# Designing a minibinder against an NADP-dependent oxidoreductase domain protein from Didymodactylos carnosus

The target is an NADP-dependent oxidoreductase domain-containing protein from Didymodactylos carnosus; the sequence shown may be one domain of it.

Target sequence: MPSFGLGLYQADANERTVKVVKTAIDLGYRLLDTAQLYGNEIQTGQGIRASQIPREHIFITTKLYTTTGGRRQVLQSFQQSLNNLMVNYIDLYLIHAQ

Starting binder sequence: QRRAREEAEAAARRYAEREGLELQVLYAEPGTAIFVDRRTGLLYVATNNPDELEAFLREYAREYPIEVTRFEFEGYVIFRLRRRQ

Modelled complex:
């Protein structure tokens, strides 16, 4: 019973990605997998909002680039992801590199 | 060093259990753990070095519109960060 998810690695940071995200959600996708390193968190969030599906029904995974900058980097990166996605929480927050 | 990091994580987990939080640990170092409550999206910092951490968080709050609330738990201080909307 795995969830259907849309991975956004290497998706462009432009309107095409917004449309892809919106279309996928309209077609029933409820898990979105992005990352700060992909550069498209903003477009991912735009597509979610364009779909008009309530936030609580969407599972968002994104990723912190690294923790080598310590607690300051972790805090800044988390807030940046929230800002980029324009959401109040992230369902699964992963670490890309150590 | 490893024990102190593990103890900070354990204190955070016990705090989350007491408060009914759905904890996700983001980062840990000796004496300090950073976690999020997945139900609310609120960010927390558990630390046994609160004076140093509070000074750091005041600098952080200059960059982001956040409210910081302090709680005490088992010899740790828990800072809850609420993002202003």
């Amino acid at each position: 019973m795995p969830s259907f998810g849309l991975g956004l690695y290497q998706a462009d940071a432009n309107e095409r990605t917004v449309k892809v995200v919106k279309t996928a959600i309209d077609l029933g996708y409820r898990l979105l997998d992005t990352a700060q390193l992909y550069g498209n968190e903003i477009q991912t969030g735009q597509g979610i909002r364009a779909s008009q599906i309530p936030r609580e029904h969407i599972f968002i995974t994104t990723k912190l680039y690294t923790t080598t900058g310590g607690r300051r980097q972790v805090l800044q990166s988390f807030q940046q992801s929230l800002n980029n996605l324009m959401v109040n929480y992230i369902d699964l927050y992963l670490i890309h590199a150590q | 060093q490893r024990r102190a990091r593990e103890e900070a994580e354990a204190a955070a987990r016990r705090y989350a259990e007491r408060e009914g939080l759905e904890l996700q640990v983001l980062y840990a170092e000796p004496g300090t753990a950073i976690f999020v409550d997945r139900r609310t999206g609120l960010l927390y910092v558990a630390t046994n070095n609160p004076d140093e951490l509070e000074a750091f968080l005041r600098e952080y709050a200059r960059e982001y519109p956040i409210e910081v609330t302090r709680f005490e738990f088992e010899g740790y201080v828990i800072f809850r960060l609420r993002r202003r909307q």

Every structure here is computed, and the effect of each change is read from a structure prediction model's own confidence in the interface, not from a measurement.

## Aspartate in place of Leu26, tryptophan in place of Tyr64

The baseline, meaning the best design so far, is here the starting binder. Its Leu26, on strand 1, packs against the target's Tyr93. Its Tyr64, in the loop after helix 2, packs against the target's Gln79. This design changes both.

The prediction for aspartate at 26 with tryptophan at 64: a much worse binder. The baseline stays as it was. Neither new side chain settles into a well-defined position, so the contacts say little. A likely factor is aspartate's negative charge, which is a poor substitute for a greasy side chain against a tyrosine ring.

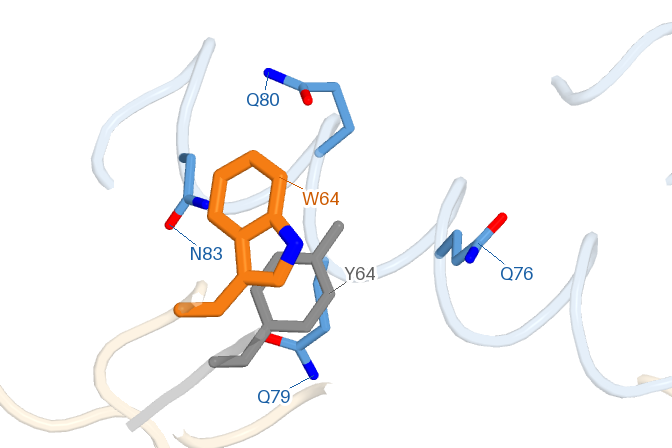
Tryptophan in place of Tyr64, with the target's Gln76, Gln79, Gln80 and Asn83; the old side chain is gray, the new one orange and the target's residues blue. Throughout, dashed lines are the polar contacts of just the one model drawn; a bond that most other predictions lack is treated as absent in the text.

## Leucine in place of Gln24, leucine in place of Tyr27

Both positions are on strand 1. In the baseline, the Gln24 side chain hydrogen-bonds to the backbone of the target's Tyr93, while Tyr27 lies over the target's Thr67, Gly70, Arg71 and Val74.

The double mutation is predicted to compromise affinity for the target, and the baseline is kept. The model is unsure where either leucine goes. Leucine cannot make glutamine's side-chain hydrogen bond and has no aromatic ring to spread over Arg71, so either loss could contribute.

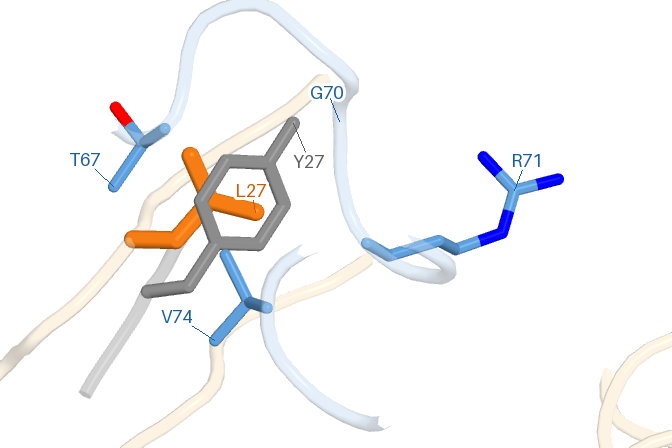
Leucine in place of Tyr27, with the target's Thr67, Gly70, Arg71 and Val74.

## Methionine in place of Phe56, serine in place of Arg83

Phe56, on helix 2, packs on the target's Arg72 and Leu75. Arg83, on strand 5, hydrogen-bonds to the target's Asn83.

With both changes, the binder is predicted to hold the target more firmly, and this design becomes the baseline. Met56 now packs on Arg71 and Arg72, and Ser83 hydrogen-bonds to Asn88 and packs on it. The backbone of the binder's Gln85 also gains a hydrogen bond to Asn88. Swapping a long charged side chain for a small polar one may let this edge sit closer to Asn88, though the two changes cannot be separated.

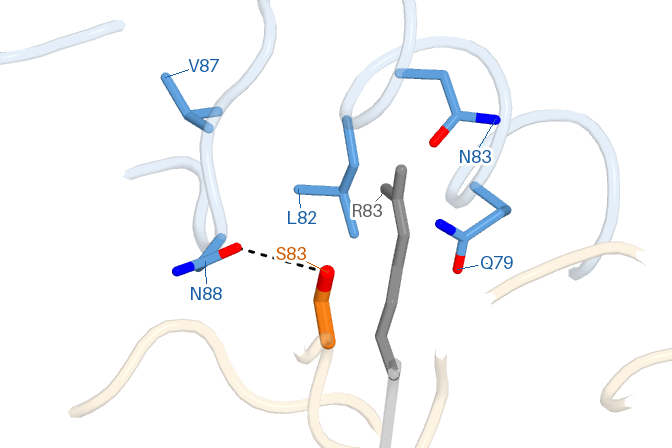
Serine in place of Arg83, with the target's Gln79, Leu82, Asn83, Val87 and Asn88.

## Aspartate in place of Glu29, isoleucine in place of Leu43

Glu29, on strand 1, forms a salt bridge with the target's Arg71. Leu43, on strand 3, packs on the target's Leu75 and Phe78.

For the target, this pair of changes is predicted to be strongly unfavorable, so the baseline stands. Asp29 hardly reaches Arg71, and Ile43 keeps Phe78 but loses Leu75. The binder's Thr32 picks up contact with Arg71 and its Arg38 packs on Leu92, while Ser83 loses its hydrogen bond to Asn88. Aspartate has the right charge but a shorter side chain, which probably explains the lost salt bridge.

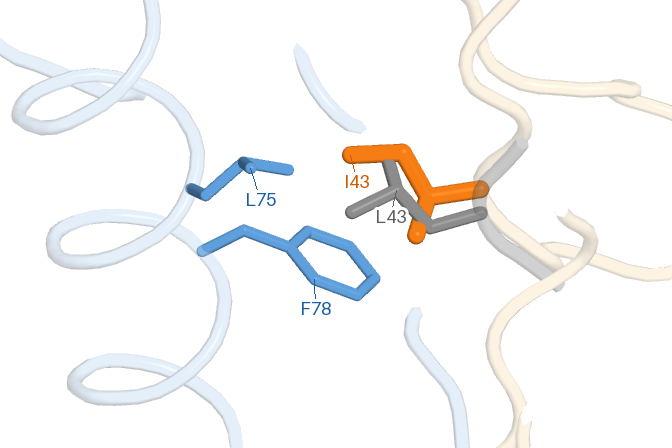
Isoleucine in place of Leu43, with the target's Leu75 and Phe78.

## Alanine in place of Gly41, leucine in place of Gln85

Gly41, on strand 3, makes only slight contact with the target's Phe78, Tyr89 and Ile90. Gln85, at the binder's C-terminal end, is busier: its side chain hydrogen-bonds to the backbone of Leu82 and Val87, and its own backbone hydrogen-bonds to Asn88.

In the presence of both changes, predicted binding to the target appears much diminished, and the baseline is unchanged. Ala41 packs on Tyr89 and Leu85 on Met86, but the hydrogen bonds from position 85 disappear, as does the one from Ser83 to Asn88. A greasy side chain gained one neighbor here, probably at the expense of a polar network.

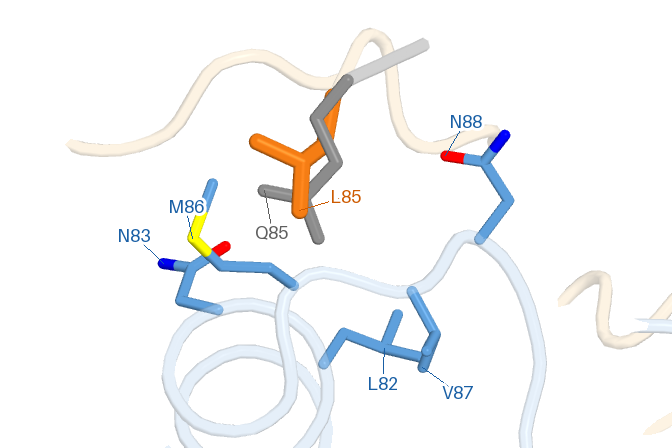
Leucine in place of Gln85, with the target's Leu82, Asn83, Met86, Val87 and Asn88.

## Aspartate in place of Ser83, valine in place of Gln85

Ser83 hydrogen-bonds to the target's Asn88 and packs on it. Gln85 holds the backbone of Leu82 and Val87 through its side chain, and Asn88 through its backbone.

The binder bearing these changes is predicted to stick to the target far worse than the baseline, which is retained. Asp83 turns to hydrogen-bond with Gln79 and packs on Leu82 and Asn88; Val85 has no lasting contact. Arg38 gains packing on Leu92. Valine is short and cannot hydrogen-bond through its side chain, a plausible part of the loss.

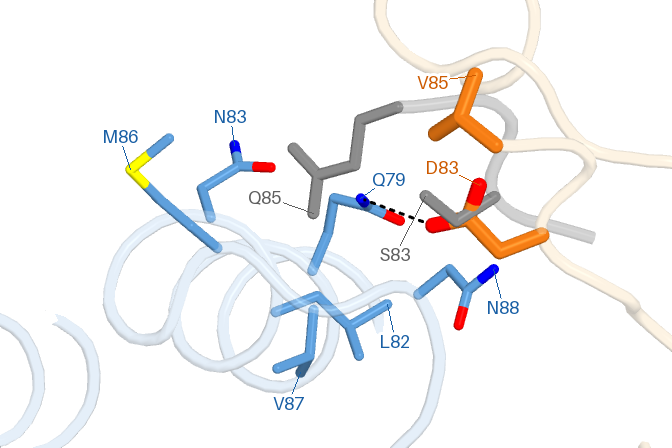
Aspartate in place of Ser83 and valine in place of Gln85, with the target's Gln79, Leu82, Asn83, Met86, Val87 and Asn88.

## Arginine in place of Tyr27, tyrosine in place of Leu53

Tyr27 covers the target's Gly70, Arg71 and Val74. Leu53, on helix 2, also packs on Arg71.

Arginine at 27 with tyrosine at 53: a much worse binder, according to the model. The baseline carries on. Neither new side chain is placed with any certainty. Arginine brings a positive charge toward the target's Arg71, and the two would be expected to repel.

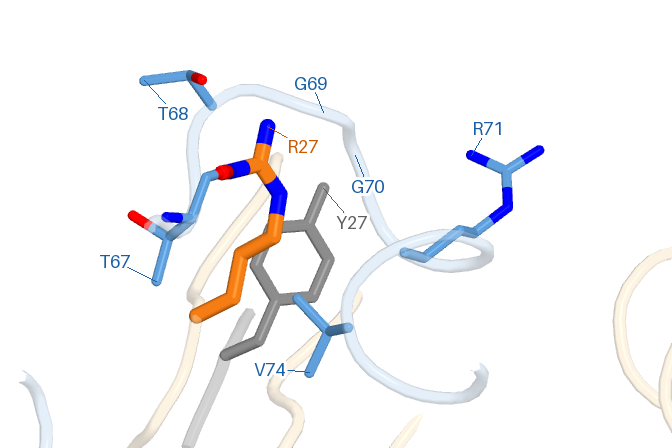
Arginine in place of Tyr27, with the target's Thr67, Thr68, Gly69, Gly70, Arg71 and Val74.

## Threonine in place of Tyr27, phenylalanine in place of Gln85

Tyr27 again starts out packed on Gly70, Arg71 and Val74, and Gln85 on its hydrogen bonds to Leu82, Val87 and Asn88.

This double mutation is predicted to compromise affinity for the target severely, leaving the baseline in place. The model commits to no position for either side chain. Threonine is much smaller than tyrosine and probably leaves much of that surface uncovered.

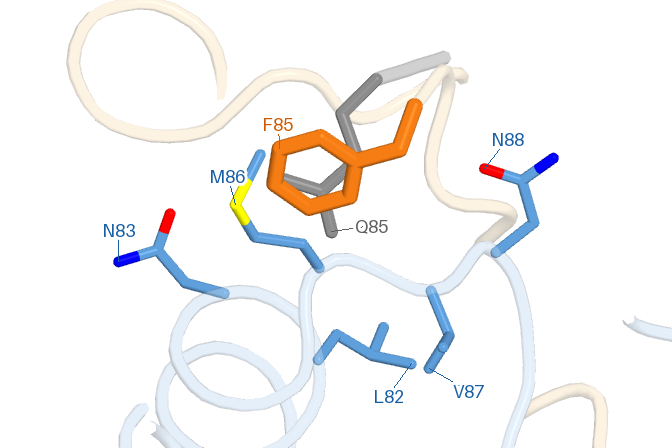
Phenylalanine in place of Gln85, with the target's Leu82, Asn83, Met86, Val87 and Asn88.

## Glutamine in place of Glu29, asparagine in place of Gln85

Glu29 pairs with the target's Arg71. Gln85 hydrogen-bonds to the backbone of Leu82 and Val87, and through its own backbone to Asn88.

With both changes, the binder is predicted to hold the target far less firmly; the baseline remains. The new side chains have no dependable placement. Glutamine is nearly the same size as glutamate but neutral, so it cannot form a salt bridge with Arg71.

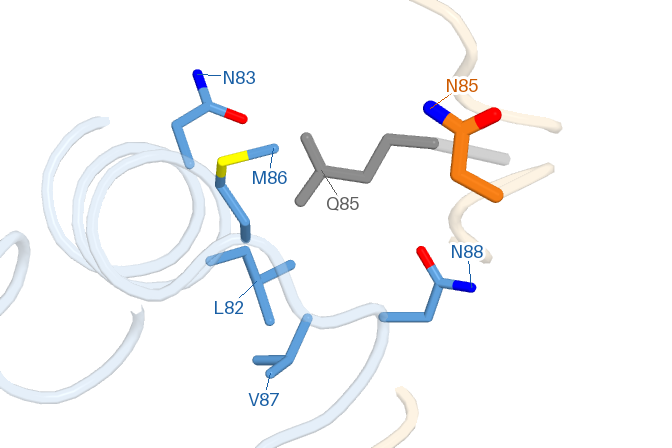
Asparagine in place of Gln85, laid onto the earlier design's pose, with the target's Leu82, Asn83, Met86, Val87 and Asn88.

## Arginine in place of Leu26, glutamine in place of Glu29

Leu26 packs on the target's Val74 and Tyr93, and Glu29 forms its salt bridge with Arg71. Both are on strand 1.

These changes, for the target: strongly unfavorable, by prediction. The baseline is not replaced. Neither side chain has a clear position. Arginine's charge is ill suited to the greasy contact with Val74, and the loss of glutamate's charge may add to the damage.

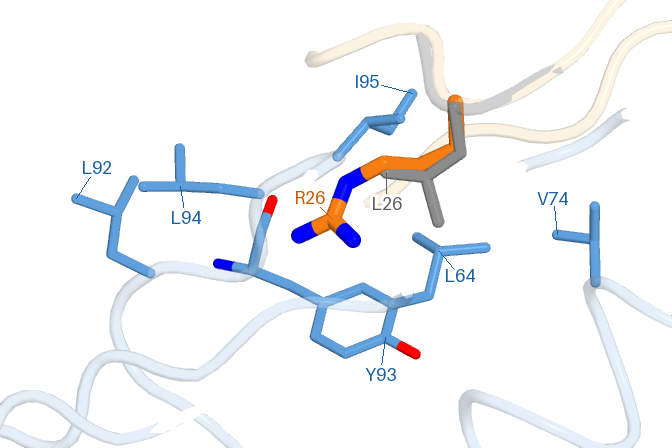
Arginine in place of Leu26, laid onto the earlier design's pose, with the target's Leu64, Val74, Leu92, Tyr93, Leu94 and Ile95.

## Tyrosine in place of Glu29, isoleucine in place of Val45

Glu29 holds Arg71 by its salt bridge. Val45, on strand 3, only grazes the target's Leu75.

In the presence of both changes, modelled binding appears much diminished, and the baseline persists. The contacts are too uncertain to interpret. Tyrosine could lie against Arg71, but it has no negative charge to pair with it.

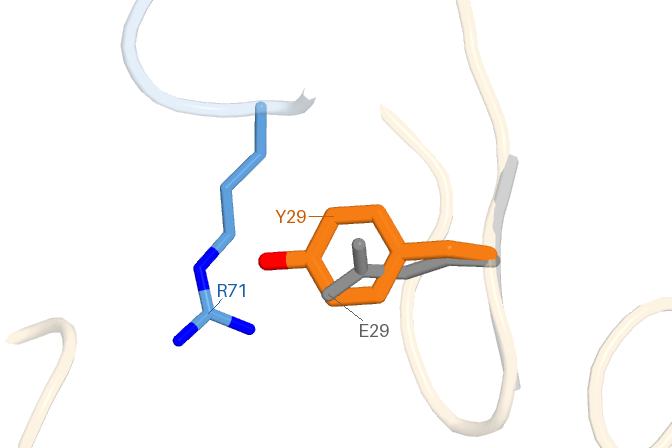
Tyrosine in place of Glu29, laid onto the earlier design's pose, with the target's Arg71.

## Lysine in place of Tyr60, phenylalanine in place of Ser83

Tyr60, on helix 2, hydrogen-bonds through its side chain to the backbone of the target's Leu75 and packs on Leu75, Gln76 and Gln79. Ser83 contacts Asn88.

The binder bearing these changes is predicted to stick to the target worse than the baseline, which is kept. Lys60 retains only a hydrogen bond to Gln76. Phe83 packs on Phe78, Gln79 and Leu82 but gives up Asn88. Lysine's charge probably makes it a poor partner for Leu75.

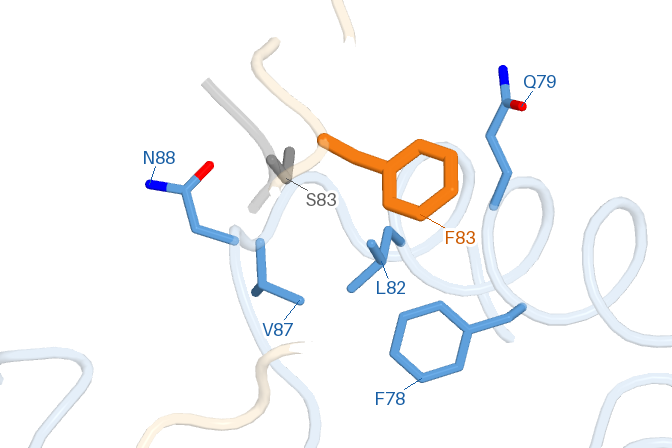
Phenylalanine in place of Ser83, with the target's Phe78, Gln79, Leu82, Val87 and Asn88.

## Leucine in place of Tyr60, arginine in place of Gln85

Tyr60 has the Leu75, Gln76 and Gln79 contacts just described. Gln85 hydrogen-bonds to the backbone of Leu82 and Val87, and through its backbone to Asn88.

Leucine at 60 with arginine at 85: a better binder, by prediction, and the new baseline. Leu60 packs on Leu75 and Gln76. Arg85 packs on Met86 and keeps the backbone hydrogen bond to Asn88. The binder's Tyr64 now also packs on Gln76 and Gln80 and hydrogen-bonds to Gln80. Leucine is a natural greasy match for Leu75, but either change could be responsible.

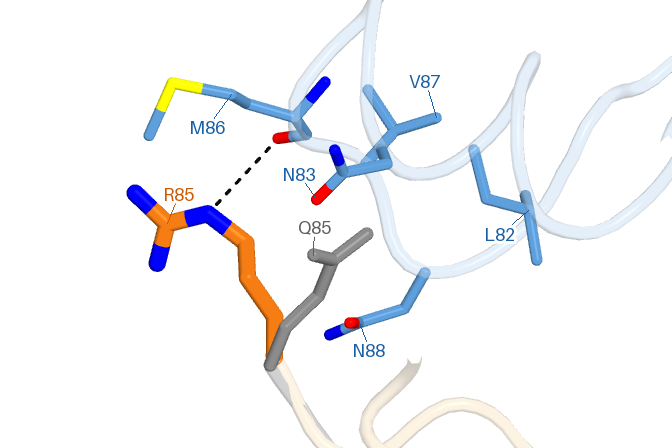
Arginine in place of Gln85, with the target's Leu82, Asn83, Met86, Val87 and Asn88.

## Asparagine in place of Gly41, phenylalanine in place of Met56

Gly41 barely meets the target's Phe78 and Ile90. Met56 packs on Arg71 and Arg72.

The double mutation is predicted to boost affinity for the target, so this design becomes the baseline. Asn41 packs on Tyr89, and Phe56 on Arg72 and Leu75. Glu52 gains a salt bridge with Arg72 as Glu59 loses its own, and Tyr64 gains a hydrogen bond to Gln76. Asparagine offers a side chain where glycine had none, which may help, but the credit is shared with position 56.

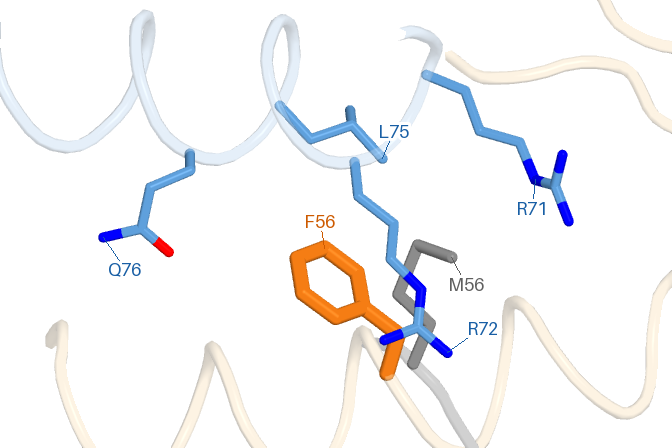
Phenylalanine in place of Met56, with the target's Arg71, Arg72, Leu75 and Gln76.

## Arginine in place of Gln24, valine in place of Leu26

Gln24 hydrogen-bonds to the backbone of the target's Tyr93, and Leu26 packs on Phe78 and Tyr93.

With both changes, the binder is predicted to hold the target about as firmly as before, so the baseline is not replaced. Arg24 packs on Leu92, and Val26 on Tyr93 and Ile95. Glu29 loses its salt bridge with Arg71, while Thr32, Thr47 and the backbone of Asn49 gain hydrogen bonds to that arginine. Valine is smaller than leucine but still greasy, which may be why the swap is tolerated.

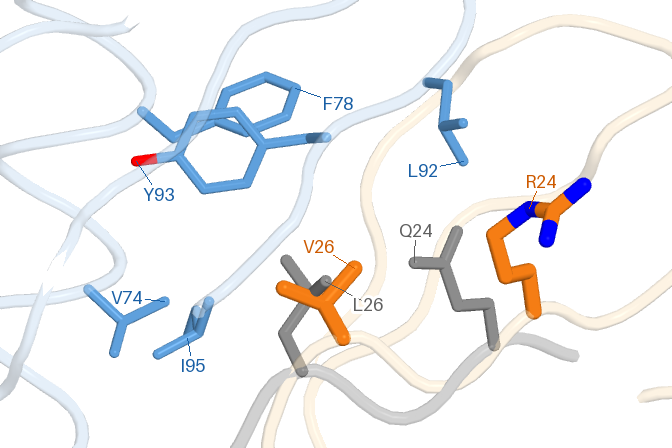
Valine in place of Leu26 and arginine in place of Gln24, with the target's Val74, Phe78, Leu92, Tyr93 and Ile95.

## Tryptophan in place of Leu43, lysine in place of Arg84

Leu43 packs on the target's Phe78. Arg84, near the C-terminus, has only marginal contact with Asn88.

For the target, the pair is predicted to be strongly unfavorable, and the baseline holds its place. Neither new side chain is confidently positioned. Tryptophan is far bulkier than leucine and may not fit the same space.

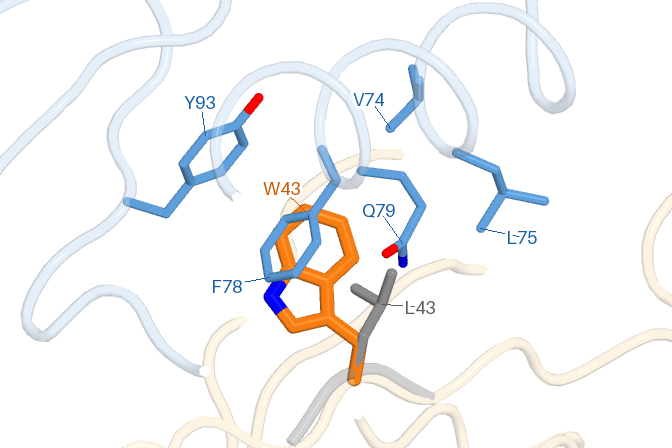
Tryptophan in place of Leu43, laid onto the earlier design's pose, with the target's Val74, Leu75, Phe78, Gln79 and Tyr93.

## Asparagine in place of Leu43, histidine in place of Tyr64

Leu43 packs on Phe78. Tyr64 hydrogen-bonds to the target's Gln76 and Gln80 and packs on Gln79, Gln80 and Asn83.

In the presence of both changes, predicted binding appears much diminished, and the baseline is unaltered. Where the new side chains go is unclear. Asparagine is polar and should be a weaker match for Phe78's greasy ring.

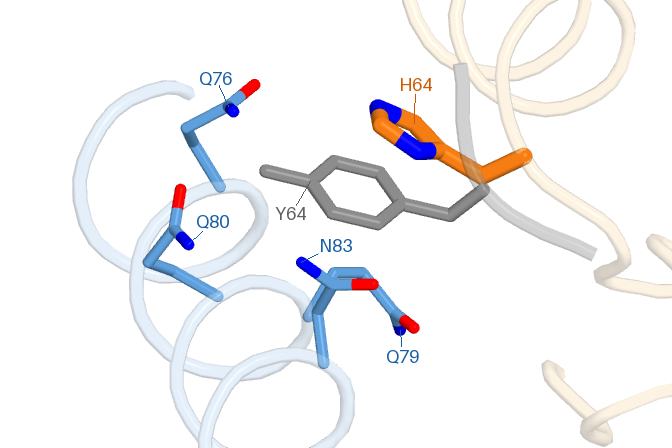
Histidine in place of Tyr64, laid onto the earlier design's pose, with the target's Gln76, Gln79, Gln80 and Asn83.

## Leucine in place of Glu29, lysine in place of Leu43

Glu29 both packs on Arg71 and forms a salt bridge with it. Leu43 packs on Phe78.

The binder bearing these changes is predicted to stick to the target far worse than the baseline, which continues. Neither position is resolved with confidence. Leucine takes away the charge facing Arg71, and lysine adds one beside Phe78; both probably hurt.

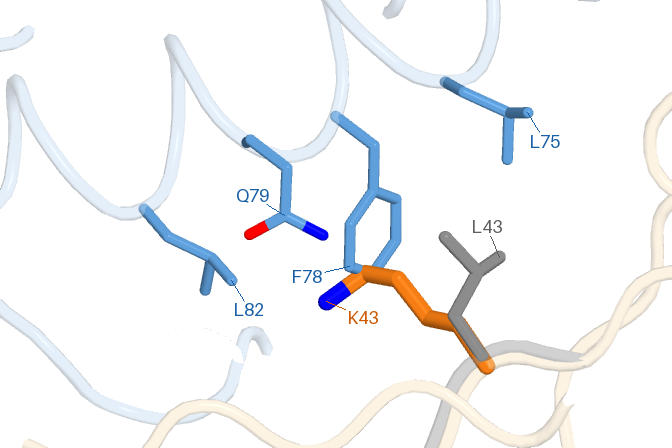
Lysine in place of Leu43, laid onto the earlier design's pose, with the target's Leu75, Phe78, Gln79 and Leu82.

## Arginine in place of Leu43, methionine in place of Leu81

Leu43 packs on Phe78, and Leu81, on strand 5, just brushes the target's Gln79.

Arginine at 43 with methionine at 81: a much worse binder, the model predicts, and the baseline is kept. The new side chains have no reliable placement. Arginine is long and charged, a likely mismatch for the greasy contact with Phe78.

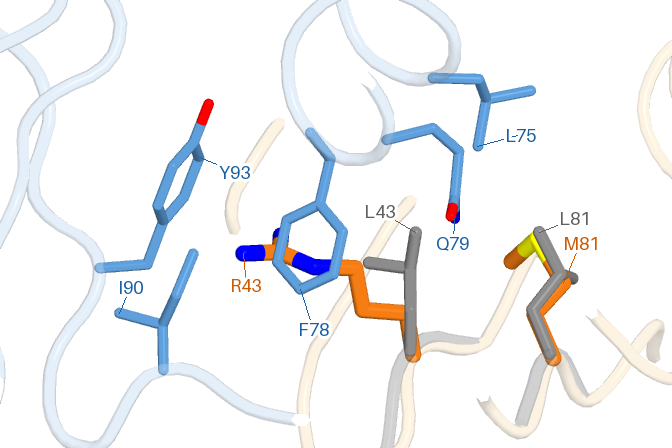
Arginine in place of Leu43 and methionine in place of Leu81, laid onto the earlier design's pose, with the target's Leu75, Phe78, Gln79, Ile90 and Tyr93.

## The best design

The best design is the one that gained asparagine at 41 and phenylalanine at 56. It is predicted to bind far better than the starting binder, from which it differs by Asn41, Leu60, Ser83 and Arg85; position 56 has returned to its original phenylalanine.

Best binder sequence: QRRAREEAEAAARRYAEREGLELQVLYAEPGTAIFVDRRTNLLYVATNNPDELEAFLRELAREYPIEVTRFEFEGYVIFRLRSRR

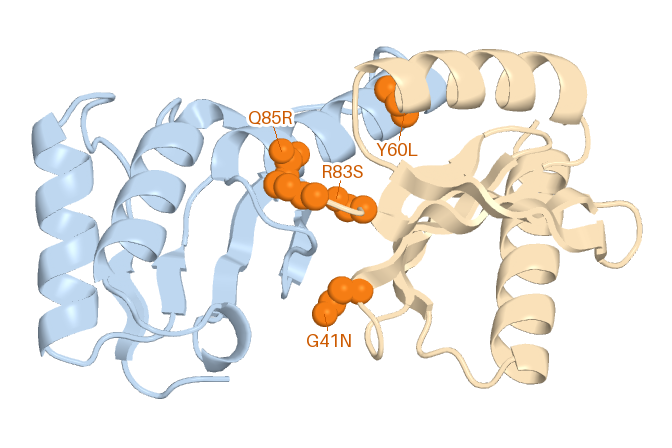
The whole final complex, with the target in pale blue, the binder in pale orange and the side chains that differ from the start as orange spheres.

## What this target wants from a binder

These lessons describe what the predictions favor. Every design changed two positions at once, so none is proved for a single residue.

The target's Arg71 is a center of the interface. The predictions favor glutamate at 29: aspartate, glutamine, tyrosine and leucine all came with large predicted losses. Yet the salt bridge is not strictly essential, since the design with Arg24 and Val26 lost it and was predicted to bind about as well. Tyrosine at 27 is also favored, with leucine, arginine and threonine all faring worse.

The greasy patch around Val74, Leu75, Phe78 and Tyr93 calls for greasy side chains of suitable size. Position 43 favors leucine over isoleucine, tryptophan, asparagine, lysine or arginine. Position 26 accepts leucine or valine; charge there is best avoided. Leucine suits position 60, where lysine did not. Position 56 appeared in improved designs as both methionine and phenylalanine, so its preference is open.

Around Asn88, small, polar serine at 83 is favored over aspartate or phenylalanine. At 85, arginine or glutamine, each with a backbone hydrogen bond to Asn88, looks better than leucine, valine, phenylalanine or asparagine. Tyrosine at 64 suits the glutamines on the target's helix better than tryptophan or histidine, and asparagine at 41 is a reasonable choice beside Tyr89.